Researcher: A cysteine sits in a strand at this site on our target, a protein-disulfide reductase DsbD N-terminal domain-containing protein from Aquamicrobium sp.

The target sequence is: MDRRAFLMFPAALLFAAAARAQPARLLPAEEAFRLSVRREAGGVLVFRWDIAQGHYLYRERFEARDAGTGAPLALDTGPGFMEEADANFGPSEVYYGEAVARLTPGEAARVNLVSQGCRKNEICYPPVSVTVDTRSLAIDEAGGGLDLDAAPEPR

The starting nanobody, numbered sequentially, is: QVQLVESGGGLVQAGGSLRLSCAASGRTSRINTVGWFRQAPGKEREIVGAIYWNGGRTYYADSVRGRVTISRDYAQNTVYLQMNSLKPEDTAVYYCAASRYEILNLENVEELFDYWGQGTQVTVSS

Here is the predicted structure of the unmutated complex.
Amino acid sequence: MDRRAFLMFPAALLFAAAARAQPARLLPAEEAFRLSVRREAGGVLVFRWDIAQGHYLYRERFEARDAGTGAPLALDTGPGFMEEADANFGPSEVYYGEAVARLTPGEAARVNLVSQGCRKNEICYPPVSVTVDTRSLAIDEAGGGLDLDAAPEPR
Amino acid sequence: QVQLVESGGGLVQAGGSLRLSCAASGRTSRINTVGWFRQAPGKEREIVGAIYWNGGRTYYADSVRGRVTISRDYAQNTVYLQMNSLKPEDTAVYYCAASRYEILNLENVEELFDYWGQGTQVTVSS
Repeated sequence: MDRRAFLMFPAALLFAAAARAQPARLLPAEEAFRLSVRREAGGVLVFRWDIAQGHYLYRERFEARDAGTGAPLALDTGPGFMEEADANFGPSEVYYGEAVARLTPGEAARVNLVSQGCRKNEICYPPVSVTVDTRSLAIDEAGGGLDLDAAPEPR
Repeated sequence: QVQLVESGGGLVQAGGSLRLSCAASGRTSRINTVGWFRQAPGKEREIVGAIYWNGGRTYYADSVRGRVTISRDYAQNTVYLQMNSLKPEDTAVYYCAASRYEILNLENVEELFDYWGQGTQVTVSS
């Protein structure tokens, strides 16, 4: 019977807490919330965000519009989790790991899609806007505040 | 594009007070955090404090806590740094900076600030 290996791991936690230096590894929004799109039967577009560890997206901040007319388009989303300590908006329904939204584009040639999220306890990102071509499914990320110092591109 | 212009620096006796101003212009709707930084001769730039655009919460570094107050004039898009009980070690160039992020952890955060003013000199004589 061996009974001498059961001590002692609390000391490592104290030591690790003293040596932290790199919150500077902030992911760009498009890497923290990596968007992809596919088409389903019936012409439905399925938007999927892969959400980096420690990040979340707000369910209620998803928005879609016809990019040509500005008309709002409905997004169909599933339930998320309540984040009680969100510093930006208070208690909020959010997604961890993955978020999925479905959209029937109708006659829209392009869809303007907005999302917003945070790195938990570190920062909250501004809203991110992209434009999606409803035929090719190409995603144009040149909108929003992706590059605050760059000159605006012609549209 | 956001521009920040600091003013109100100058020479002051130890124990005196100064009020610095940071006027923001341009696309100010993208600002979520405004910070005050300072750089003394031969030292690295350090945060003095910050104010959040939403709700007006403030943060102060330990080195200045109780002697400074950050406030906002909502109508003029201006942020103030009120400094009291000034000491010679408060001598520095003071910078206003703005971030598009709401920065929740202010440790090692200088790279998260997108826009910087040109700085204003504060000199505290003994």

Modeller: That target cysteine is Cys124, and the binder's CDR3 runs alongside it. All structures and binding changes here are computed, not measured. Each candidate is compared with the template, the best design so far.

Researcher: In CDR3, Tyr101 rests against target Leu26, Ile123, Tyr125 and Pro126. Is Y101F likely to make the binder stickier?

Modeller: No, likely less sticky, with no reliable pose. Only a hydroxyl is removed, and the contacts don't explain why it matters.

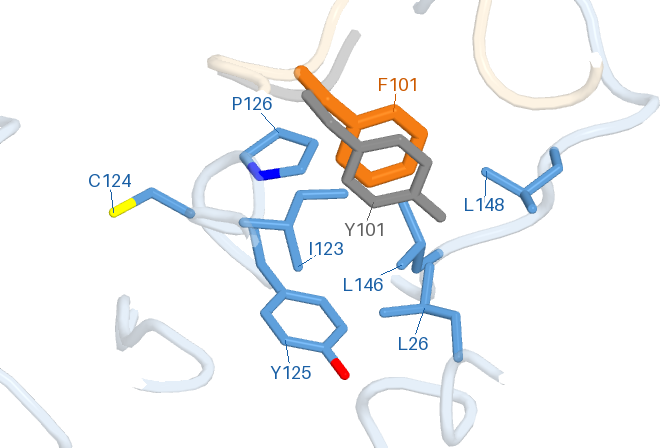
Y101F near target Leu26 and Tyr125, with the old side chain gray, the new orange and target residues blue. Each close-up shows one of several predicted models, with close polar atoms joined by dashes; some don't hold up in repeat predictions, and the text doesn't count them.

Researcher: Which way does binding move with Y101E, at that same tyrosine?

Modeller: Downward in the prediction, again without a dependable pose. A charged carboxylate probably suits this largely nonpolar patch poorly.

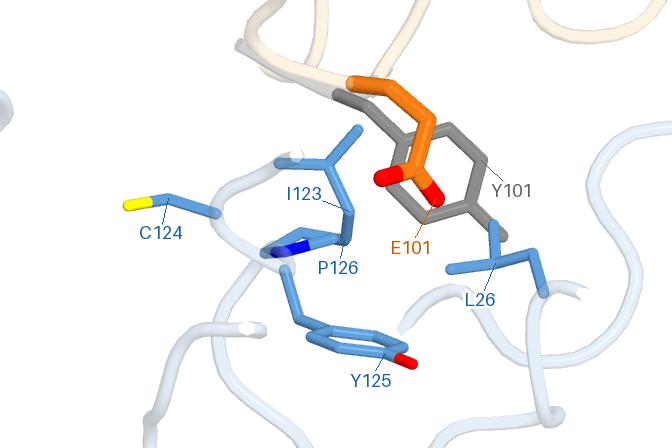
Y101E, laid onto the earlier design's pose, near target Ile123 and Pro126.

Researcher: Glu102 in CDR3 makes a backbone-to-backbone hydrogen bond with target Cys124. Is E102F neutral?

Modeller: No, it's predicted to be highly beneficial, and becomes the template. The bond stays and the ring lies against target Cys124 and Tyr125, probably burying surface that glutamate left open. Binder Asn105 switches its hydrogen bond from the backbone of target Glu122 to that of Asn121.

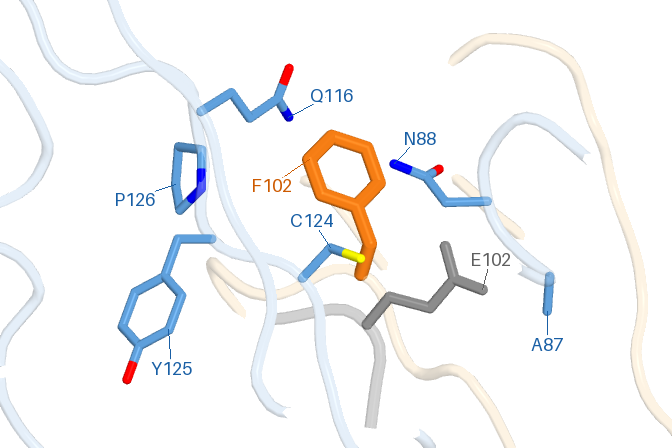
E102F beside target Cys124 and Tyr125.

Researcher: Arg100 in CDR3 leans on target Leu148. Would R100N leave binding unaffected?

Modeller: No, predicted binding drops. Asparagine only grazes target Pro126, and seems too short to reach the leucine.

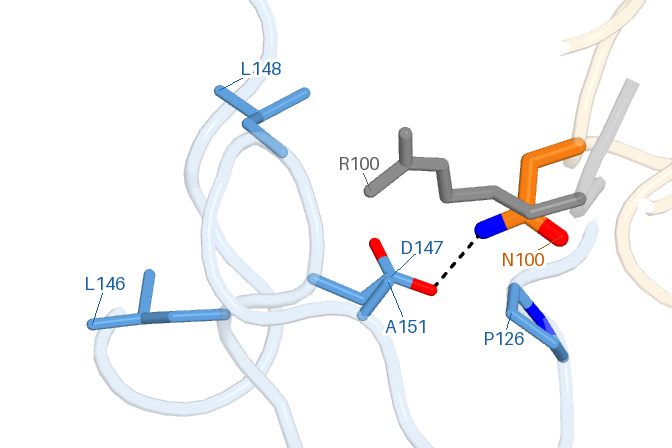
R100N near target Pro126 and Leu148.

Researcher: Arg30 in CDR1 brushes target Asp147, and Ile103 in CDR3 brushes target Glu122 and Ile123. Does R30Q with I103A make it stickier?

Modeller: No, likely far less sticky. Gln30 meets target Leu148 and hydrogen-bonds to Asp149, while Ala103 touches target Ile123. But the pose shifts, and binder Leu104 loses contact with target Asn121 and Glu122, backbone bond included. Ile103 may brace the loop, though either mutation could be responsible.

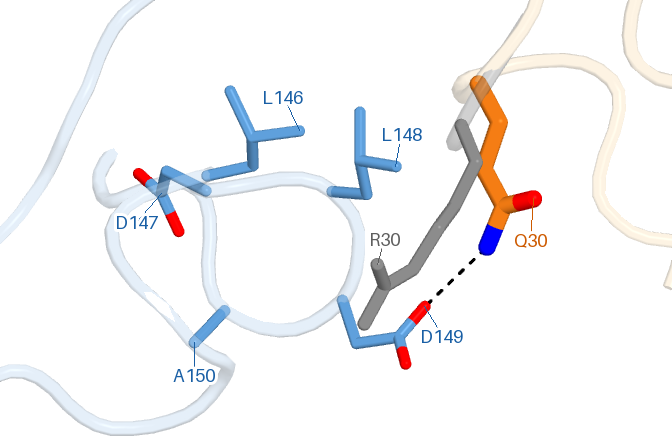
R30Q near target Asp147, Leu148 and Asp149.

Researcher: Arg57 in CDR2 hydrogen-bonds to the backbone of target Ala87, and Tyr101 fills its nonpolar patch. What direction for R57G with Y101I?

Modeller: Sharply downward, the prediction says, with no trustworthy pose. Glycine cannot make that side-chain bond and isoleucine lacks a ring; either loss could matter.

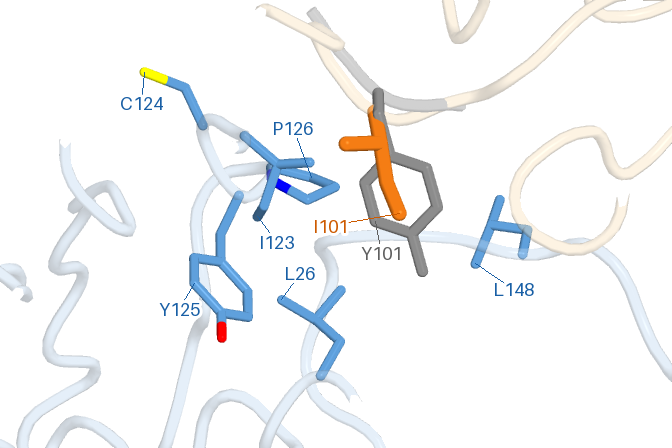
Y101I near target Leu26, Ile123 and Tyr125.

Researcher: Asp114 in CDR3 has no steady contact in this template. Is D114E neutral when paired with Y101F in that same patch?

Modeller: No, the pair is predicted to be detrimental. Glu114 skims target Leu148, and Phe101 keeps the tyrosine's contacts. The earlier Y101F result casts suspicion on the missing hydroxyl, but the contacts show no cause.

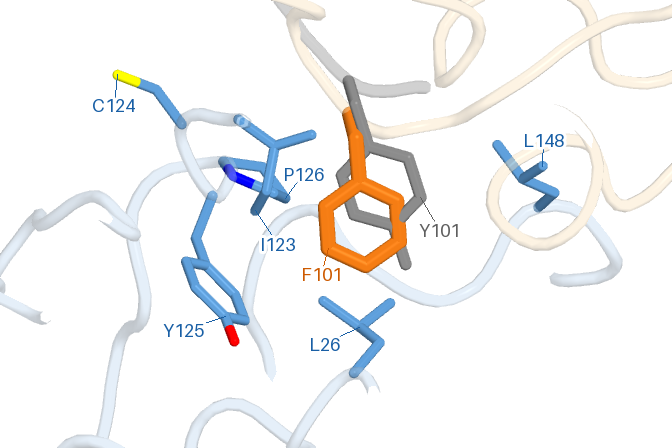
Y101F near target Ile123, Tyr125 and Pro126.

Researcher: In CDR3, Leu104 lies along target Asn121 through Cys124, backbone-bonded to Glu122, and Asn105 bonds to target Asn121. Would L104F with N105D leave binding unchanged?

Modeller: No, it's expected to drop. Phe104 reaches target Ala87 but loses Cys124, Asp105 only brushes target Asn121 and Glu122, and the hydrogen bonds disappear. Ring bulk might pry the backbones apart, or aspartate might repel the target glutamate.

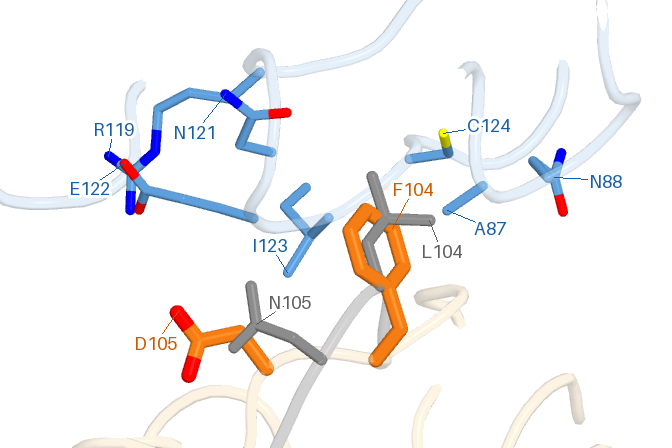
L104F and N105D near target Ala87, Asn121 and Glu122.

Researcher: Phe102 covers target Cys124 and Tyr125. Is F102W stickier?

Modeller: No, likely about the same, so phenylalanine stays. Tryptophan keeps those contacts and the backbone bond, and both it and binder Arg100 meet target Pro126. The smaller ring apparently covers enough.

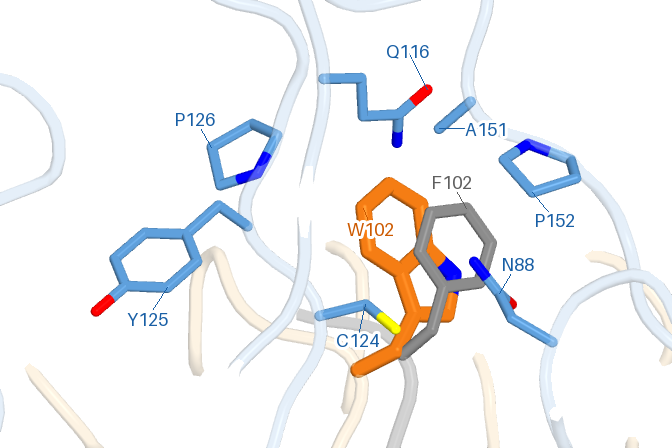
F102W beside target Cys124, Tyr125 and Pro126.

Researcher: Arg30 grazes target Asp147, and Glu111 in CDR3 has no steady partner. Which direction for R30S with E111R?

Modeller: Upward: predicted binding improves, and both mutations enter the template. Ser30 makes no lasting contact, while Arg111 brushes target Ala24 and Leu26. The charge reversal may suit nearby target Glu122, but these light contacts don't establish which mutation helps.

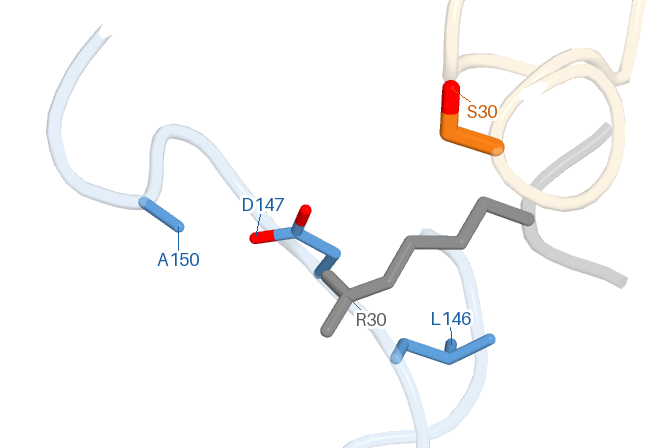
R30S near target Asp147.

Researcher: Leu112 in CDR3 lightly touches target Leu26 and Ile123, which Tyr101 also contacts. Is Y101N with L112Y neutral?

Modeller: No, it's computed to be detrimental. Tyr112 settles against both and hydrogen-bonds to target Glu122, but Asn101 retains only target Ile123. The pose shifts: binder Tyr52 and Asn54 reach target Glu153, and binder Arg57 loses its bond. Removing the ring at 101 plausibly outweighs any gain.

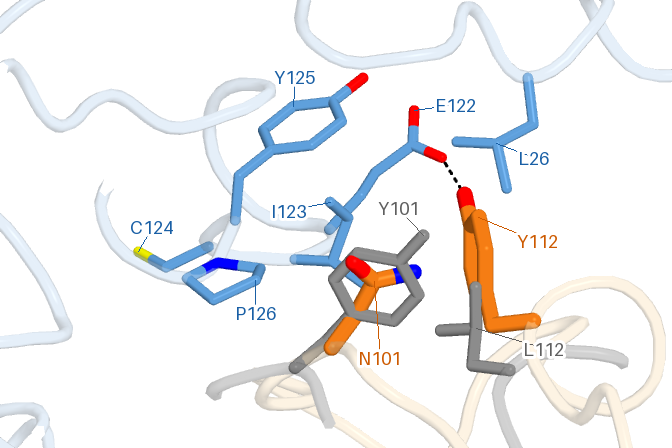
Y101N and L112Y near target Leu26, Glu122 and Ile123.

Researcher: Arg100 now skims target Pro126 and Leu148, and Phe102 lies against and bonds to target Cys124. Would R100N with F102I leave binding unaffected?

Modeller: No, predicted binding falls steeply, and no credible pose emerges. R100N was already unfavorable alone, and branched isoleucine may cover the cysteine less well than a flat ring.

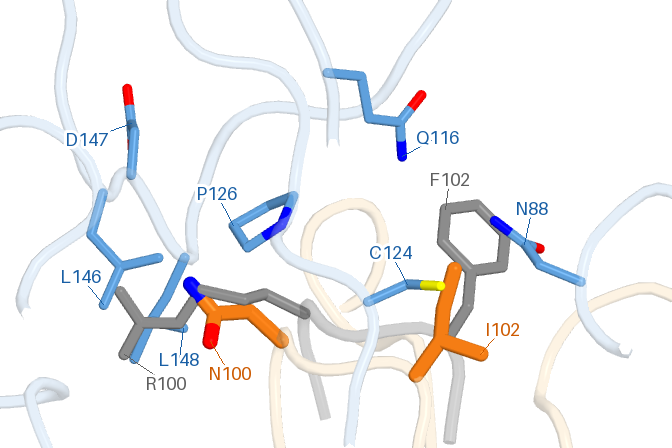
F102I and R100N near target Cys124, Pro126 and Leu148.

Researcher: Back to Leu112 and its light touch on target Leu26 and Ile123. Is L112F stickier?

Modeller: Yes, likely stickier, and it becomes the template. Phenylalanine sits firmly against target Leu26, Glu122 and Ile123, probably filling space that leucine left empty.

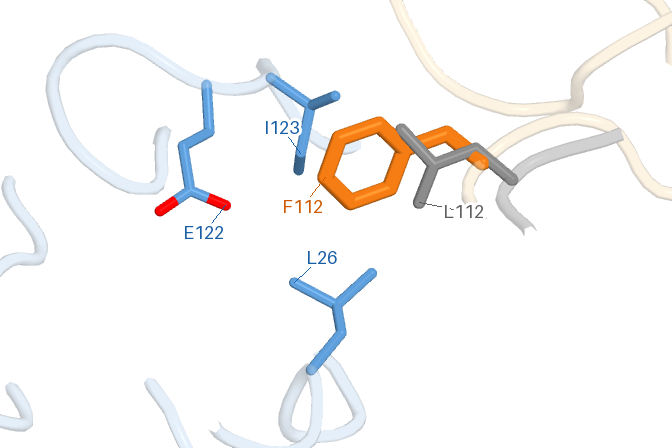
L112F beside target Leu26, Glu122 and Ile123.

Researcher: Arg27 in CDR1 rests on target Asp147 and hydrogen-bonds to its backbone. What direction for R27S?

Modeller: No real change is predicted, so arginine stays. Serine has no steady contact, suggesting that this interaction contributes little.

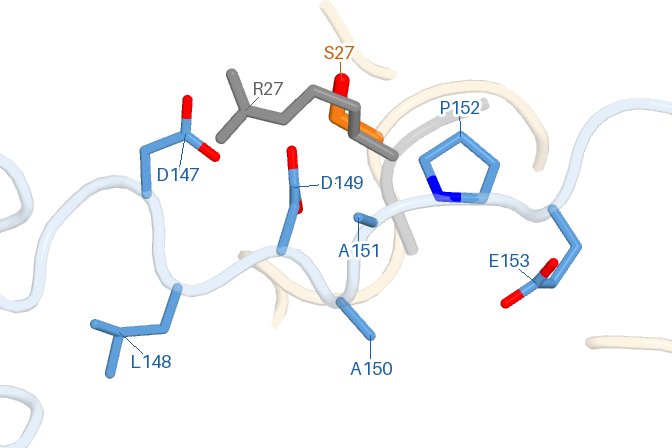
R27S near target Asp147 and Leu148.

Researcher: Ile103 just grazes target Glu122 and Ile123. Is I103N neutral?

Modeller: No, it's predicted to be severely detrimental, leaving no convincing pose. Such light contacts don't explain that. As with the I103A candidate, losing nonpolar bulk may unsettle the loop.

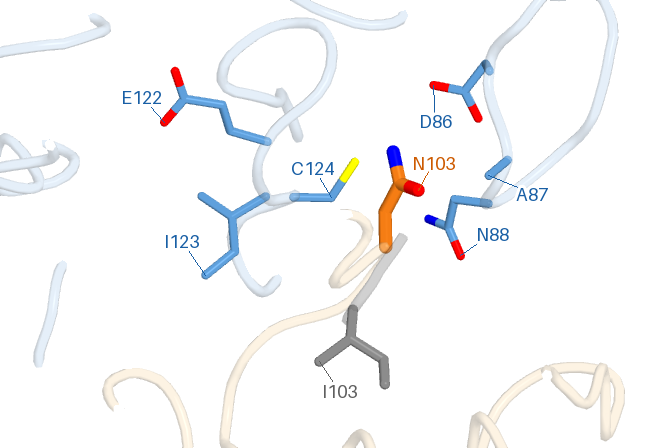
I103N near target Glu122 and Ile123.

Researcher: Which design comes out best?

Modeller: The one carrying R30S, E102F, E111R and L112F. Its predicted binding is far better than the starting design's, with a confidently modelled interface where binder Arg111 forms a salt bridge with target Glu122.

Its sequence is: QVQLVESGGGLVQAGGSLRLSCAASGRTSSINTVGWFRQAPGKEREIVGAIYWNGGRTYYADSVRGRVTISRDYAQNTVYLQMNSLKPEDTAVYYCAASRYFILNLENVERFFDYWGQGTQVTVSS

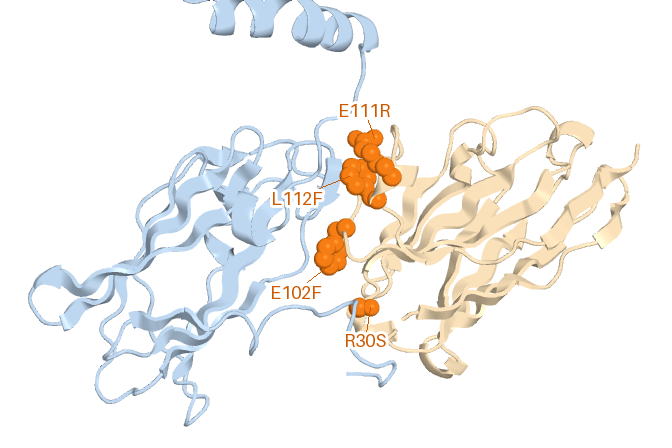
The final complex, target pale blue and binder pale orange, with side chains that differ from the start as orange spheres.

Researcher: So what does this target want from a binder?

Modeller: The predictions favor a CDR3 that pairs with the target's strand, through backbone bonds from binder 102 to Cys124 and binder 104 to Glu122. Around those bonds they favor aromatics: tyrosine specifically at 101, phenylalanine or tryptophan at 102, and phenylalanine at 112 against target Leu26 and Ile123.

They also favor keeping binder Arg100 and Ile103. Support for binder Ser30, Arg57, Leu104, Asn105 and Arg111 is less certain, since it comes from paired mutations, and position 27 tolerates serine. The changes to avoid are replacing Tyr101, shortening Arg100, making 103 small or polar, and disrupting the backbone pairing.